Minibinder design against ribosomal protein bL21

The target is bL21, a protein of the large subunit of the bacterial ribosome. Its site combines nonpolar and charged side chains on several strands, the adjoining loops, and a strand edge available for backbone pairing.

Target sequence: MYAIIETGGKQYRVSPGDVVEVEKLPQEEGAPVTFDRVLLVADGEKVQVGNPFLPGVTVKGTLLGQIKGKKIIVFKYRAKTNYRRKKGHRQRLSRVRIESIEG

Starting binder, 64 residues: EEDFDEIIIAFLKLFGIEILDEIMRRLGIKVSRKDGTLTVSRRELEKNAPEFREEFERRLRERR

Modelled complex:
Amino acid sequence: MYAIIETGGKQYRVSPGDVVEVEKLPQEEGAPVTFDRVLLVADGEKVQVGNPFLPGVTVKGTLLGQIKGKKIIVFKYRAKTNYRRKKGHRQRLSRVRIESIEG
Amino acid sequence: EEDFDEIIIAFLKLFGIEILDEIMRRLGIKVSRKDGTLTVSRRELEKNAPEFREEFERRLRERR
């Protein structure tokens, strides 16, 4: 069983027990997280698709920590500007443990 | 391998659930509608994935 949720303008496939890294969320470490923008739920052979969100379906999780994402390697491709060579930009992410898909 | 679910969601966002429903029925995919949502078998989706993607691309060309 899994769901596809939308948060921070991006989609994530999640199952209970997964740890996912999503666009930064405001919660504190250890706080509960609820995702109510659920686009799709698959449970075995049954696939439900919302319009665009499934009404009454939520995904519950626990925020595990705030982290920095991967470094973008764009400045290695272009060598002409000091600004880009000086530092990488990292996407800020939140690690969330998925507890349940409810609805 | 690419998740076919992402293709379904892209189609839904671009054309809406009514057109998605219509295309699936045209392809012979059994679908059920409740409360504005659509339910379909994973097996049916995977079986018809090439034809669905082709129809998606055709509709993209017809949309300006």
């Amino acid at each position: 069983m899994y769901a596809i949720i939308e948060t921070g303008g991006k989609q994530y496939r999640v199952s209970p027990g997964d740890v996912v890294e999503v666009e930064k969320l405001p919660q504190e470490e250890g706080a509960p997280v609820t995702f109510d923008r659920v686009l799709l739920v698959a449970d075995g052979e049954k696939v439900q698709v919302g319009n665009p969100f499934l009404p009454g379906v939520t995904v519950k999780g626990t925020l595990l920590g705030q982290i920095k994402g991967k470094k973008i390697i764009v400045f290695k491709y272009r060598a002409k500007t000091n600004y880009r060579r000086k530092k990488g930009h990292r996407q800020r992410l939140s690690r969330v443990r998925i507890e349940s898909i409810e609805g | 391998e690419e998740d076919f679910d992402e293709i379904i969601i892209a189609f839904l966002k671009l054309f809406g659930i009514e057109i998605l429903d219509e295309i699936m029925r045209r392809l012979g995919i059994k679908v059920s509608r409740k409360d504005g949502t659509l339910t379909v078998s994973r097996r049916e989706l995977e079986k018809n994935a090439p034809e669905f993607r082709e129809e998606f691309e055709r509709r993209l060309r017809e949309r300006r």

At the start, the binder's helix 1 lies against target Y2, I4, L39 and L40, its strand 2 pairs with target V47 and V49, and its helix 3 meets target E45. All structures and binding outcomes here are computed predictions, not measurements. Each step makes one or more swaps in the parent, the best design so far.

Step 1. T37W, in binder strand 2, is predicted to weaken binding to the target. Threonine and tryptophan both rest against target G50, L54 and P55, so the contacts do not explain the loss. The bulky indole may fit this loop less comfortably than a small, branched side chain. The parent stays.

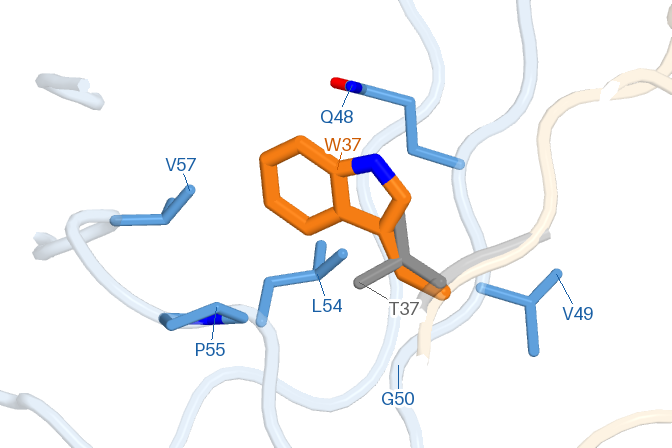
T37W, with the old side chain in gray, the new one in orange, and target residues including G50, L54 and P55 in blue. Only one of the repeated predictions is pictured each time, with dashes for its possible hydrogen bonds; the description keeps to bonds found in a majority of the models.

Step 2. The R42P variant, altered in helix 3, probably binds worse according to the model. Binder R42 hydrogen-bonds to target Y2, touches target E45 and V47, and pairs its backbone with that of E45. The proline variant cannot be placed reliably. Proline lacks an amide hydrogen and restricts the backbone, which could disrupt that pairing. The swap is dropped.

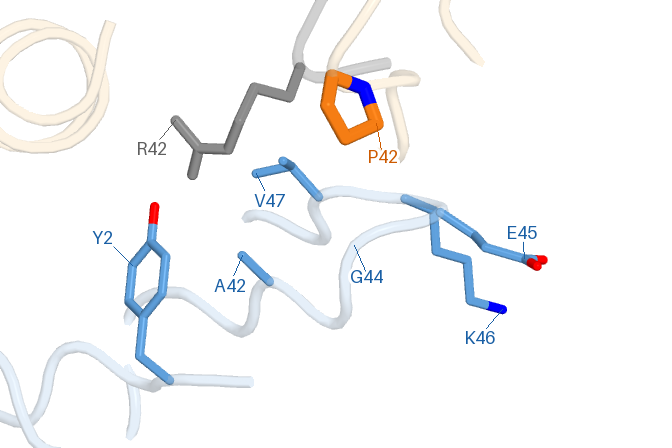
R42P beside target Y2, E45 and V47.

Step 3. The predicted effect of D3S, in helix 1, is neutral. Binder D3 forms a salt bridge with target R13, whereas serine finds no lasting partner, and binder L12 also loses touch with target P52. This particular ion pair seems to add little. The parent is retained.

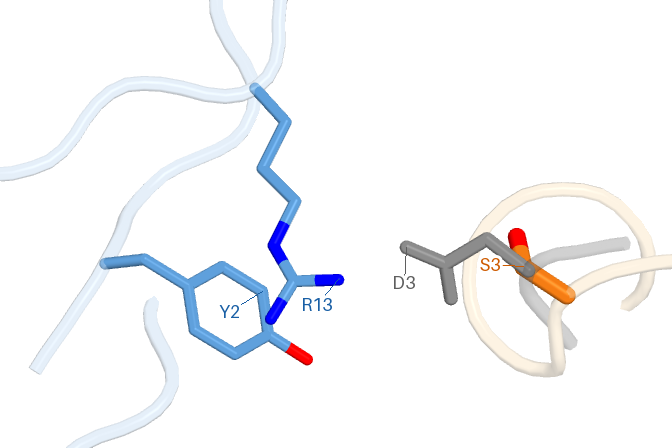
D3S near target Y2 and R13.

Step 4. With L20V, in helix 2, modelled binding is likely on par with the parent. Leucine only grazes target V49, and the shorter valine makes no consistent contact. Binder L12 meanwhile shifts from target P52 to V49. Position 20 appears peripheral, and the swap is not kept.

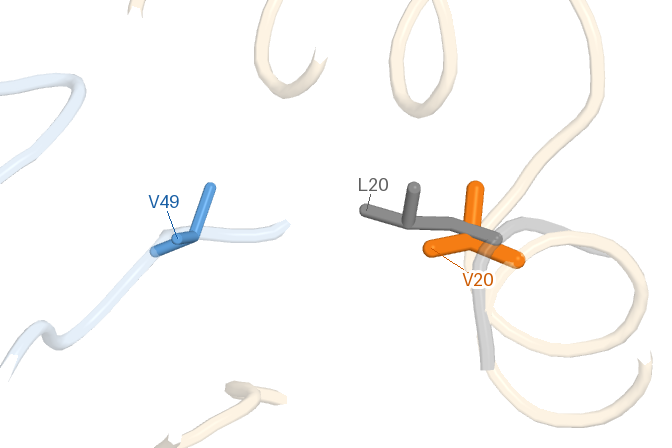
L20V near target V49.

Step 5. D5A, in helix 1, strengthens predicted binding. Alanine still lies against target Y2 and L40 but gives up aspartate's hydrogen bond to Y2. Binder E6 gains a salt bridge to target R13, and binder L38 and V40 settle against target V49 and V47, respectively, while binder R42 loses its contacts with target Y2 and V47. A methyl group plausibly suits this largely nonpolar patch better than a carboxylate, which is costly to strip of water. This variant becomes the parent.

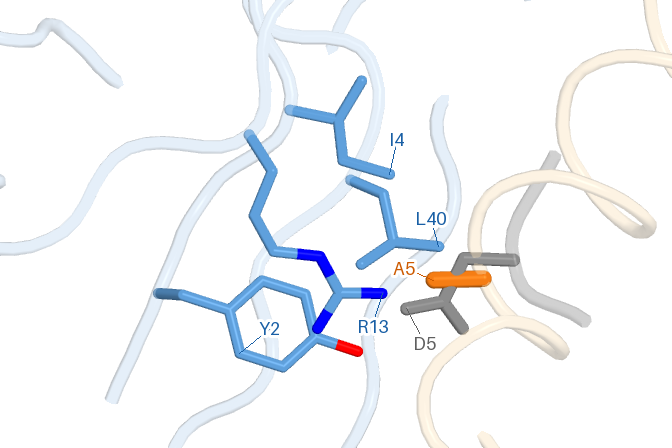
D5A among target Y2, I4, R13 and L40.

Step 6. The L12Q variant is expected to bind about as well as the parent. At this helix 1 position, glutamine keeps leucine's contact with target P52 and adds a hydrogen bond to the backbone of target G50. Binder K13 also reaches target L39. The new bond may only repay the cost of partly burying an amide. Leucine stays.

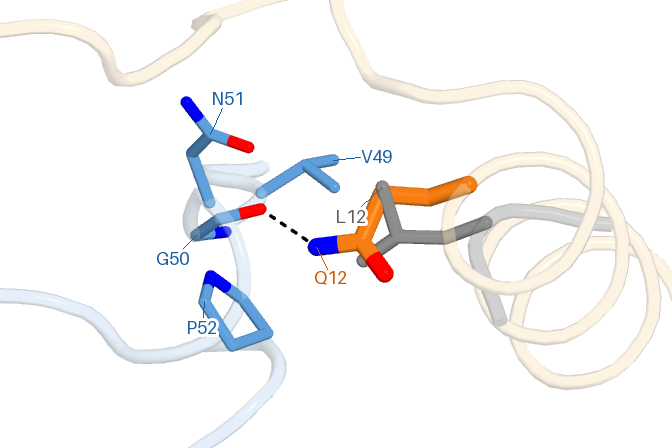
L12Q beside target G50, N51 and P52.

Step 7. The computed effect of I17L, in helix 2, is neutral. Both isomers lean on target N51, suggesting that the position of the branch matters little here. The salt bridge from binder E6 to target R13 disappears without an evident penalty. The parent is unchanged.

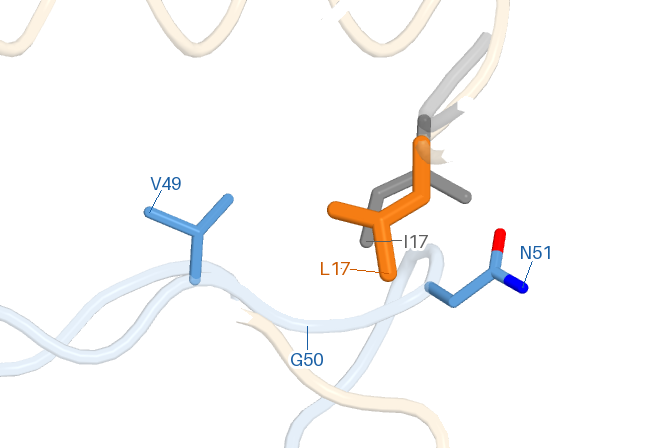
I17L beside target V49, G50 and N51.

Step 8. With G36Y and T37D together, the binder is predicted to be far looser than the parent. Binder G36, in a loop, had brushed target N51, while T37 sat against target G50, L54 and P55. Neither replacement can be positioned with confidence. Losing glycine's flexibility could distort the entry to strand 2, and a charge could be unwelcome beside leucine and proline, but the effects cannot be separated. Both swaps are discarded.

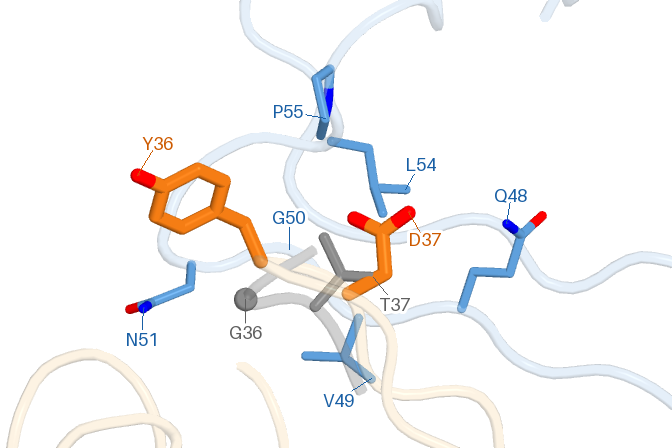
G36Y and T37D near target G50, N51, L54 and P55.

Step 9. L38Y with R42L greatly weakens modelled binding. In the parent, L38 of strand 2 meets target V49 through both backbone pairing and packing, and R42 hydrogen-bonds to the backbones of target G44 and E45. The model finds no dependable arrangement for either new residue. Disturbing both ends of the paired segment may unseat it, though this step cannot apportion the loss. Neither swap is kept.

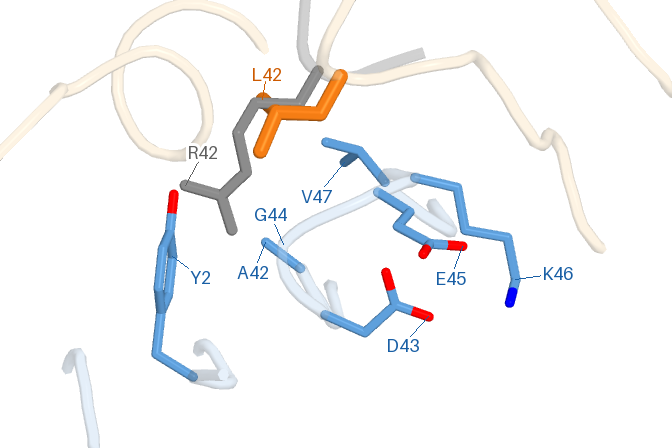
R42L near target G44, E45 and V47.

Step 10. The variant carrying D3S and T37V probably binds about equally, by prediction. Binder position 3 only skims target R13, before and after. Valine keeps threonine's contacts with target L54 and P55 and trades G50 for Q48. Binder E2 and E6 lose their links to target R13, and binder L38 its packing against target V49. Since valine resembles threonine in shape, compactness may matter more at position 37 than the hydroxyl. The parent stays.

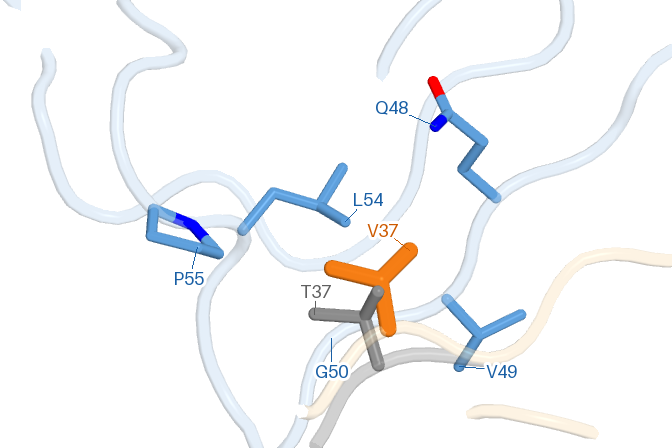
T37V beside target Q48, G50, L54 and P55.

Step 11. The joint effect of L12T and R42T on predicted binding is neutral. Binder T12 leaves target P52 and only brushes V49 and G50. Binder T42 preserves the backbone pairing and packing with target E45, and hydrogen-bonds to the target backbone at K46 instead of G44. The binder also loses E6's salt bridge, V40's packing against target V47 and R43's bond to target E45. Arginine seems dispensable at position 42 if the backbone pairing survives. Neither swap is carried forward.

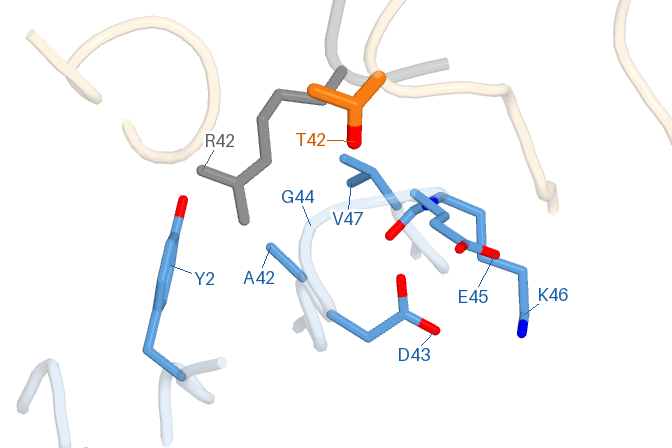
R42T beside target G44, E45 and K46.

Step 12. With L38N, the modelled binder is likely looser than the parent. Asparagine retains the pairing and packing with target V49 and adds a hydrogen bond to its backbone. Binder T37 slips from target G50 and P55 toward Q48, and binder R42 regains target V47. A polar amide is presumably a poorer neighbor for valine than leucine is, despite the added bond. The swap is dropped.

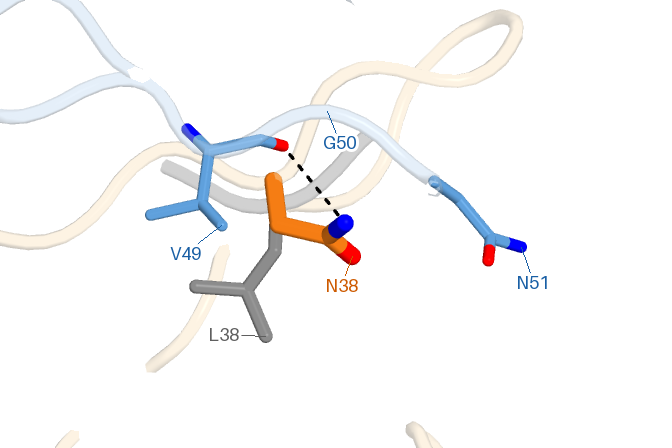
L38N beside target V49, G50 and N51.

Step 13. L12F leaves predicted binding essentially unchanged. The ring keeps leucine's contact with target P52 and extends to N51, while binder R42 picks up target V47. Covering more of this target loop apparently brings no benefit in itself, and the parent is retained.

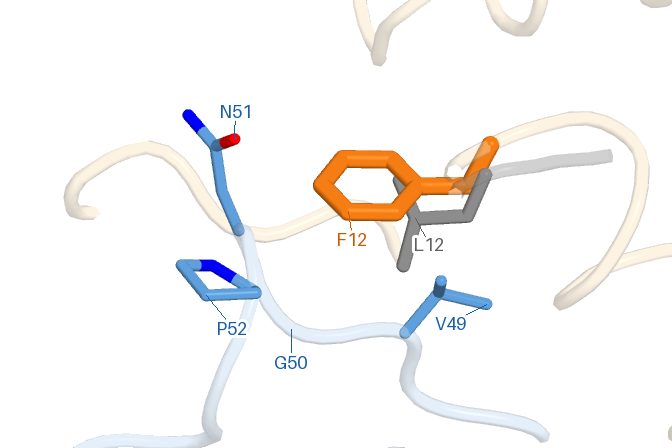
L12F beside target N51 and P52.

Step 14. The variant with L12M and E44Q probably binds better, according to the model. Methionine touches target P52 as leucine did, and binder position 44, in helix 3, has no persistent target contact in either form. Binder R42 gains target V47, but it also did so in step 13 without benefit, so the contacts leave the improvement unexplained. Methionine's flexibility or the removal of a negative charge could contribute. Both swaps enter the parent.

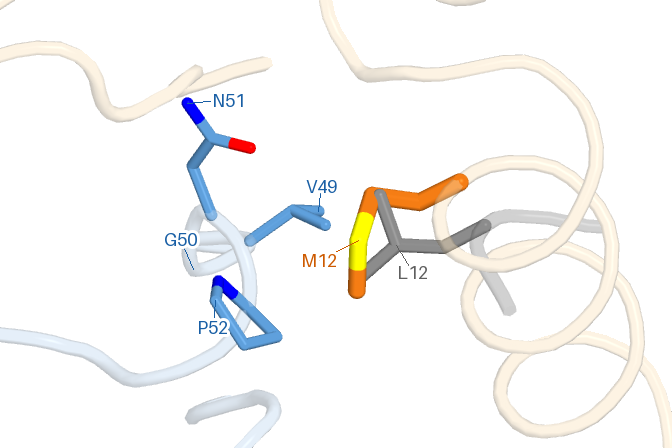
L12M beside target V49, N51 and P52.

Step 15. The effect of L38V, judged against the new parent, is a reduction in computed binding. Valine maintains the backbone bond to target V49 but no longer packs against it, probably because it is too short. Binder M12 moves from target P52 to V49 and N51, and binder E6 loses target I4. Leucine is retained.

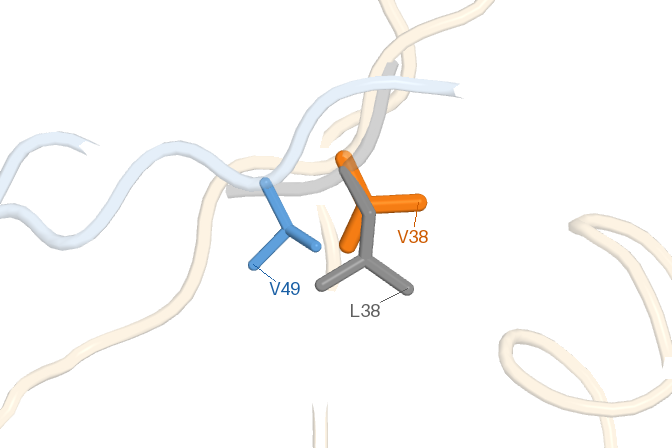
L38V beside target V49.

Step 16. With R43M, in helix 3, predicted affinity is likely level with the parent's. Both residues make the same backbone hydrogen bond to target E45, which suggests that the side chain has little role at the interface. The swap is not adopted.

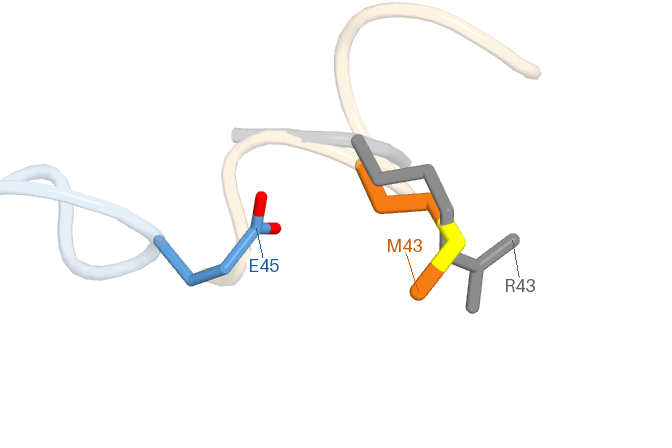
R43M beside target E45.

Step 17. L38Y alone is predicted to weaken binding. Tyrosine preserves the pairing and packing with target V49, but binder A5 loses target Y2 and L40, and binder E6 loses target I4. Binder M12, K13 and T37 gain target N51, P52 and Q48, respectively. The large ring may nudge helix 1 off its nonpolar patch, and may have contributed to the loss in step 9. The parent stays.

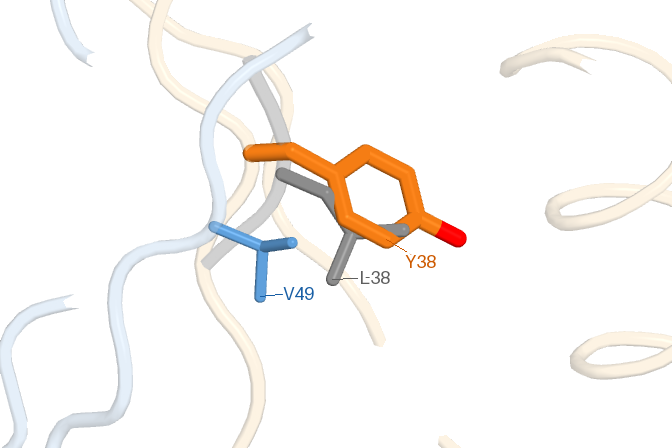
L38Y beside target V49.

Step 18. The variant combining A5V and L38H is expected to bind far worse. Binder V5 keeps target L40 but loses Y2, and binder H38 holds target V49 only through the backbone. Binder E6 parts from target I4 and R13, and binder T37 trades target P55 for Q48. Valine may crowd the space alanine occupied, and histidine may be too polar to replace leucine, but neither is isolated here. Both are discarded.

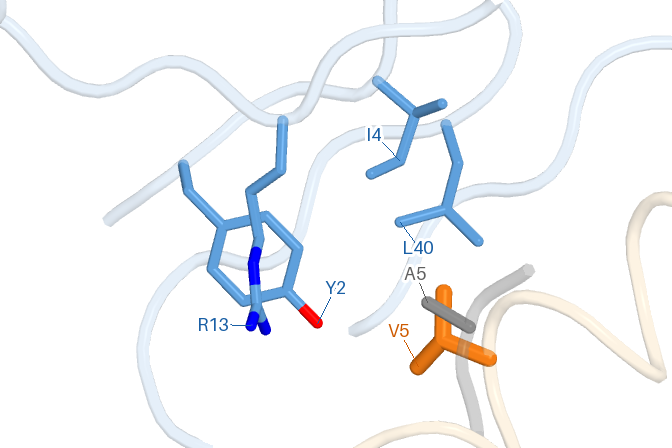
A5V among target Y2, I4, R13 and L40.

Step 19. The combined effect of D3H and I9V, both in helix 1, is an improvement in predicted binding. Histidine lightly touches target R13, where this parent's aspartate has no stable contact. Valine keeps isoleucine's packing against target L39 and L40 but gives up I4, and binder M12 gains target V49. A smaller side chain might let the helix settle differently, though the contacts do not show which swap helps. Both are kept.

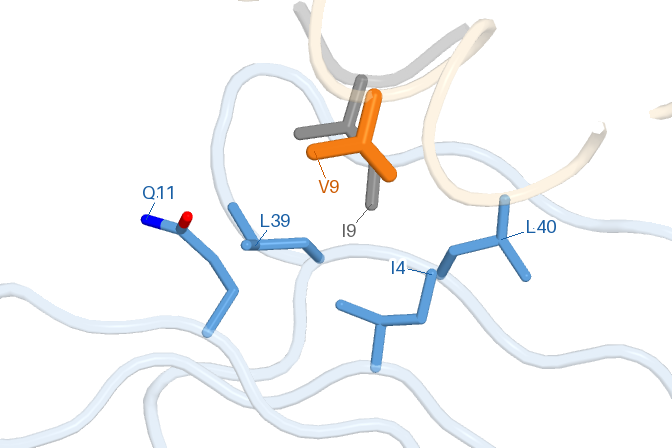
I9V among target I4, Q11, L39 and L40.

The best design comes from step 19 and carries D3H, D5A, I9V, L12M and E44Q. It is predicted to bind far better than the starting binder, and its interface is modelled with confidence.

Final binder: EEHFAEIIVAFMKLFGIEILDEIMRRLGIKVSRKDGTLTVSRRQLEKNAPEFREEFERRLRERR

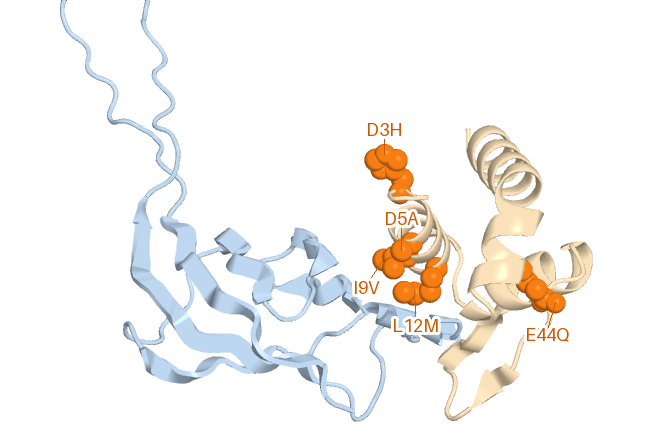
The final complex, with the target in pale blue, the binder in pale orange, and side chains that differ from the start as orange spheres.

The predictions favor a binder that pairs with the target's strand edge, joining the backbones of binder positions 38, 40 and 42 to target V49, V47 and E45. Position 38 prefers leucine over the shorter, polar and aromatic replacements tried. Position 37 suits a compact threonine or valine against target L54 and P55. Binder positions 42 and 43 need not be arginine, with threonine tolerated at 42 in a paired swap and methionine at 43.

On helix 1, the predictions favor small nonpolar side chains: alanine at position 5 against target Y2 and L40, and an aliphatic residue at 9 against target L39 and L40. Binder position 12 accepts varied chemistry near target P52. The binder's V9 and M12 are supported only alongside H3 and Q44, respectively. Salt bridges join binder E6 to target R13 and binder K13 to target E6, though the former can lapse at little predicted cost.

The predictions disfavor aspartate at binder position 5, tryptophan at 37, proline at 42, and G36Y combined with T37D. They also argue against giving up a well-fitting nonpolar side chain merely to gain a hydrogen bond.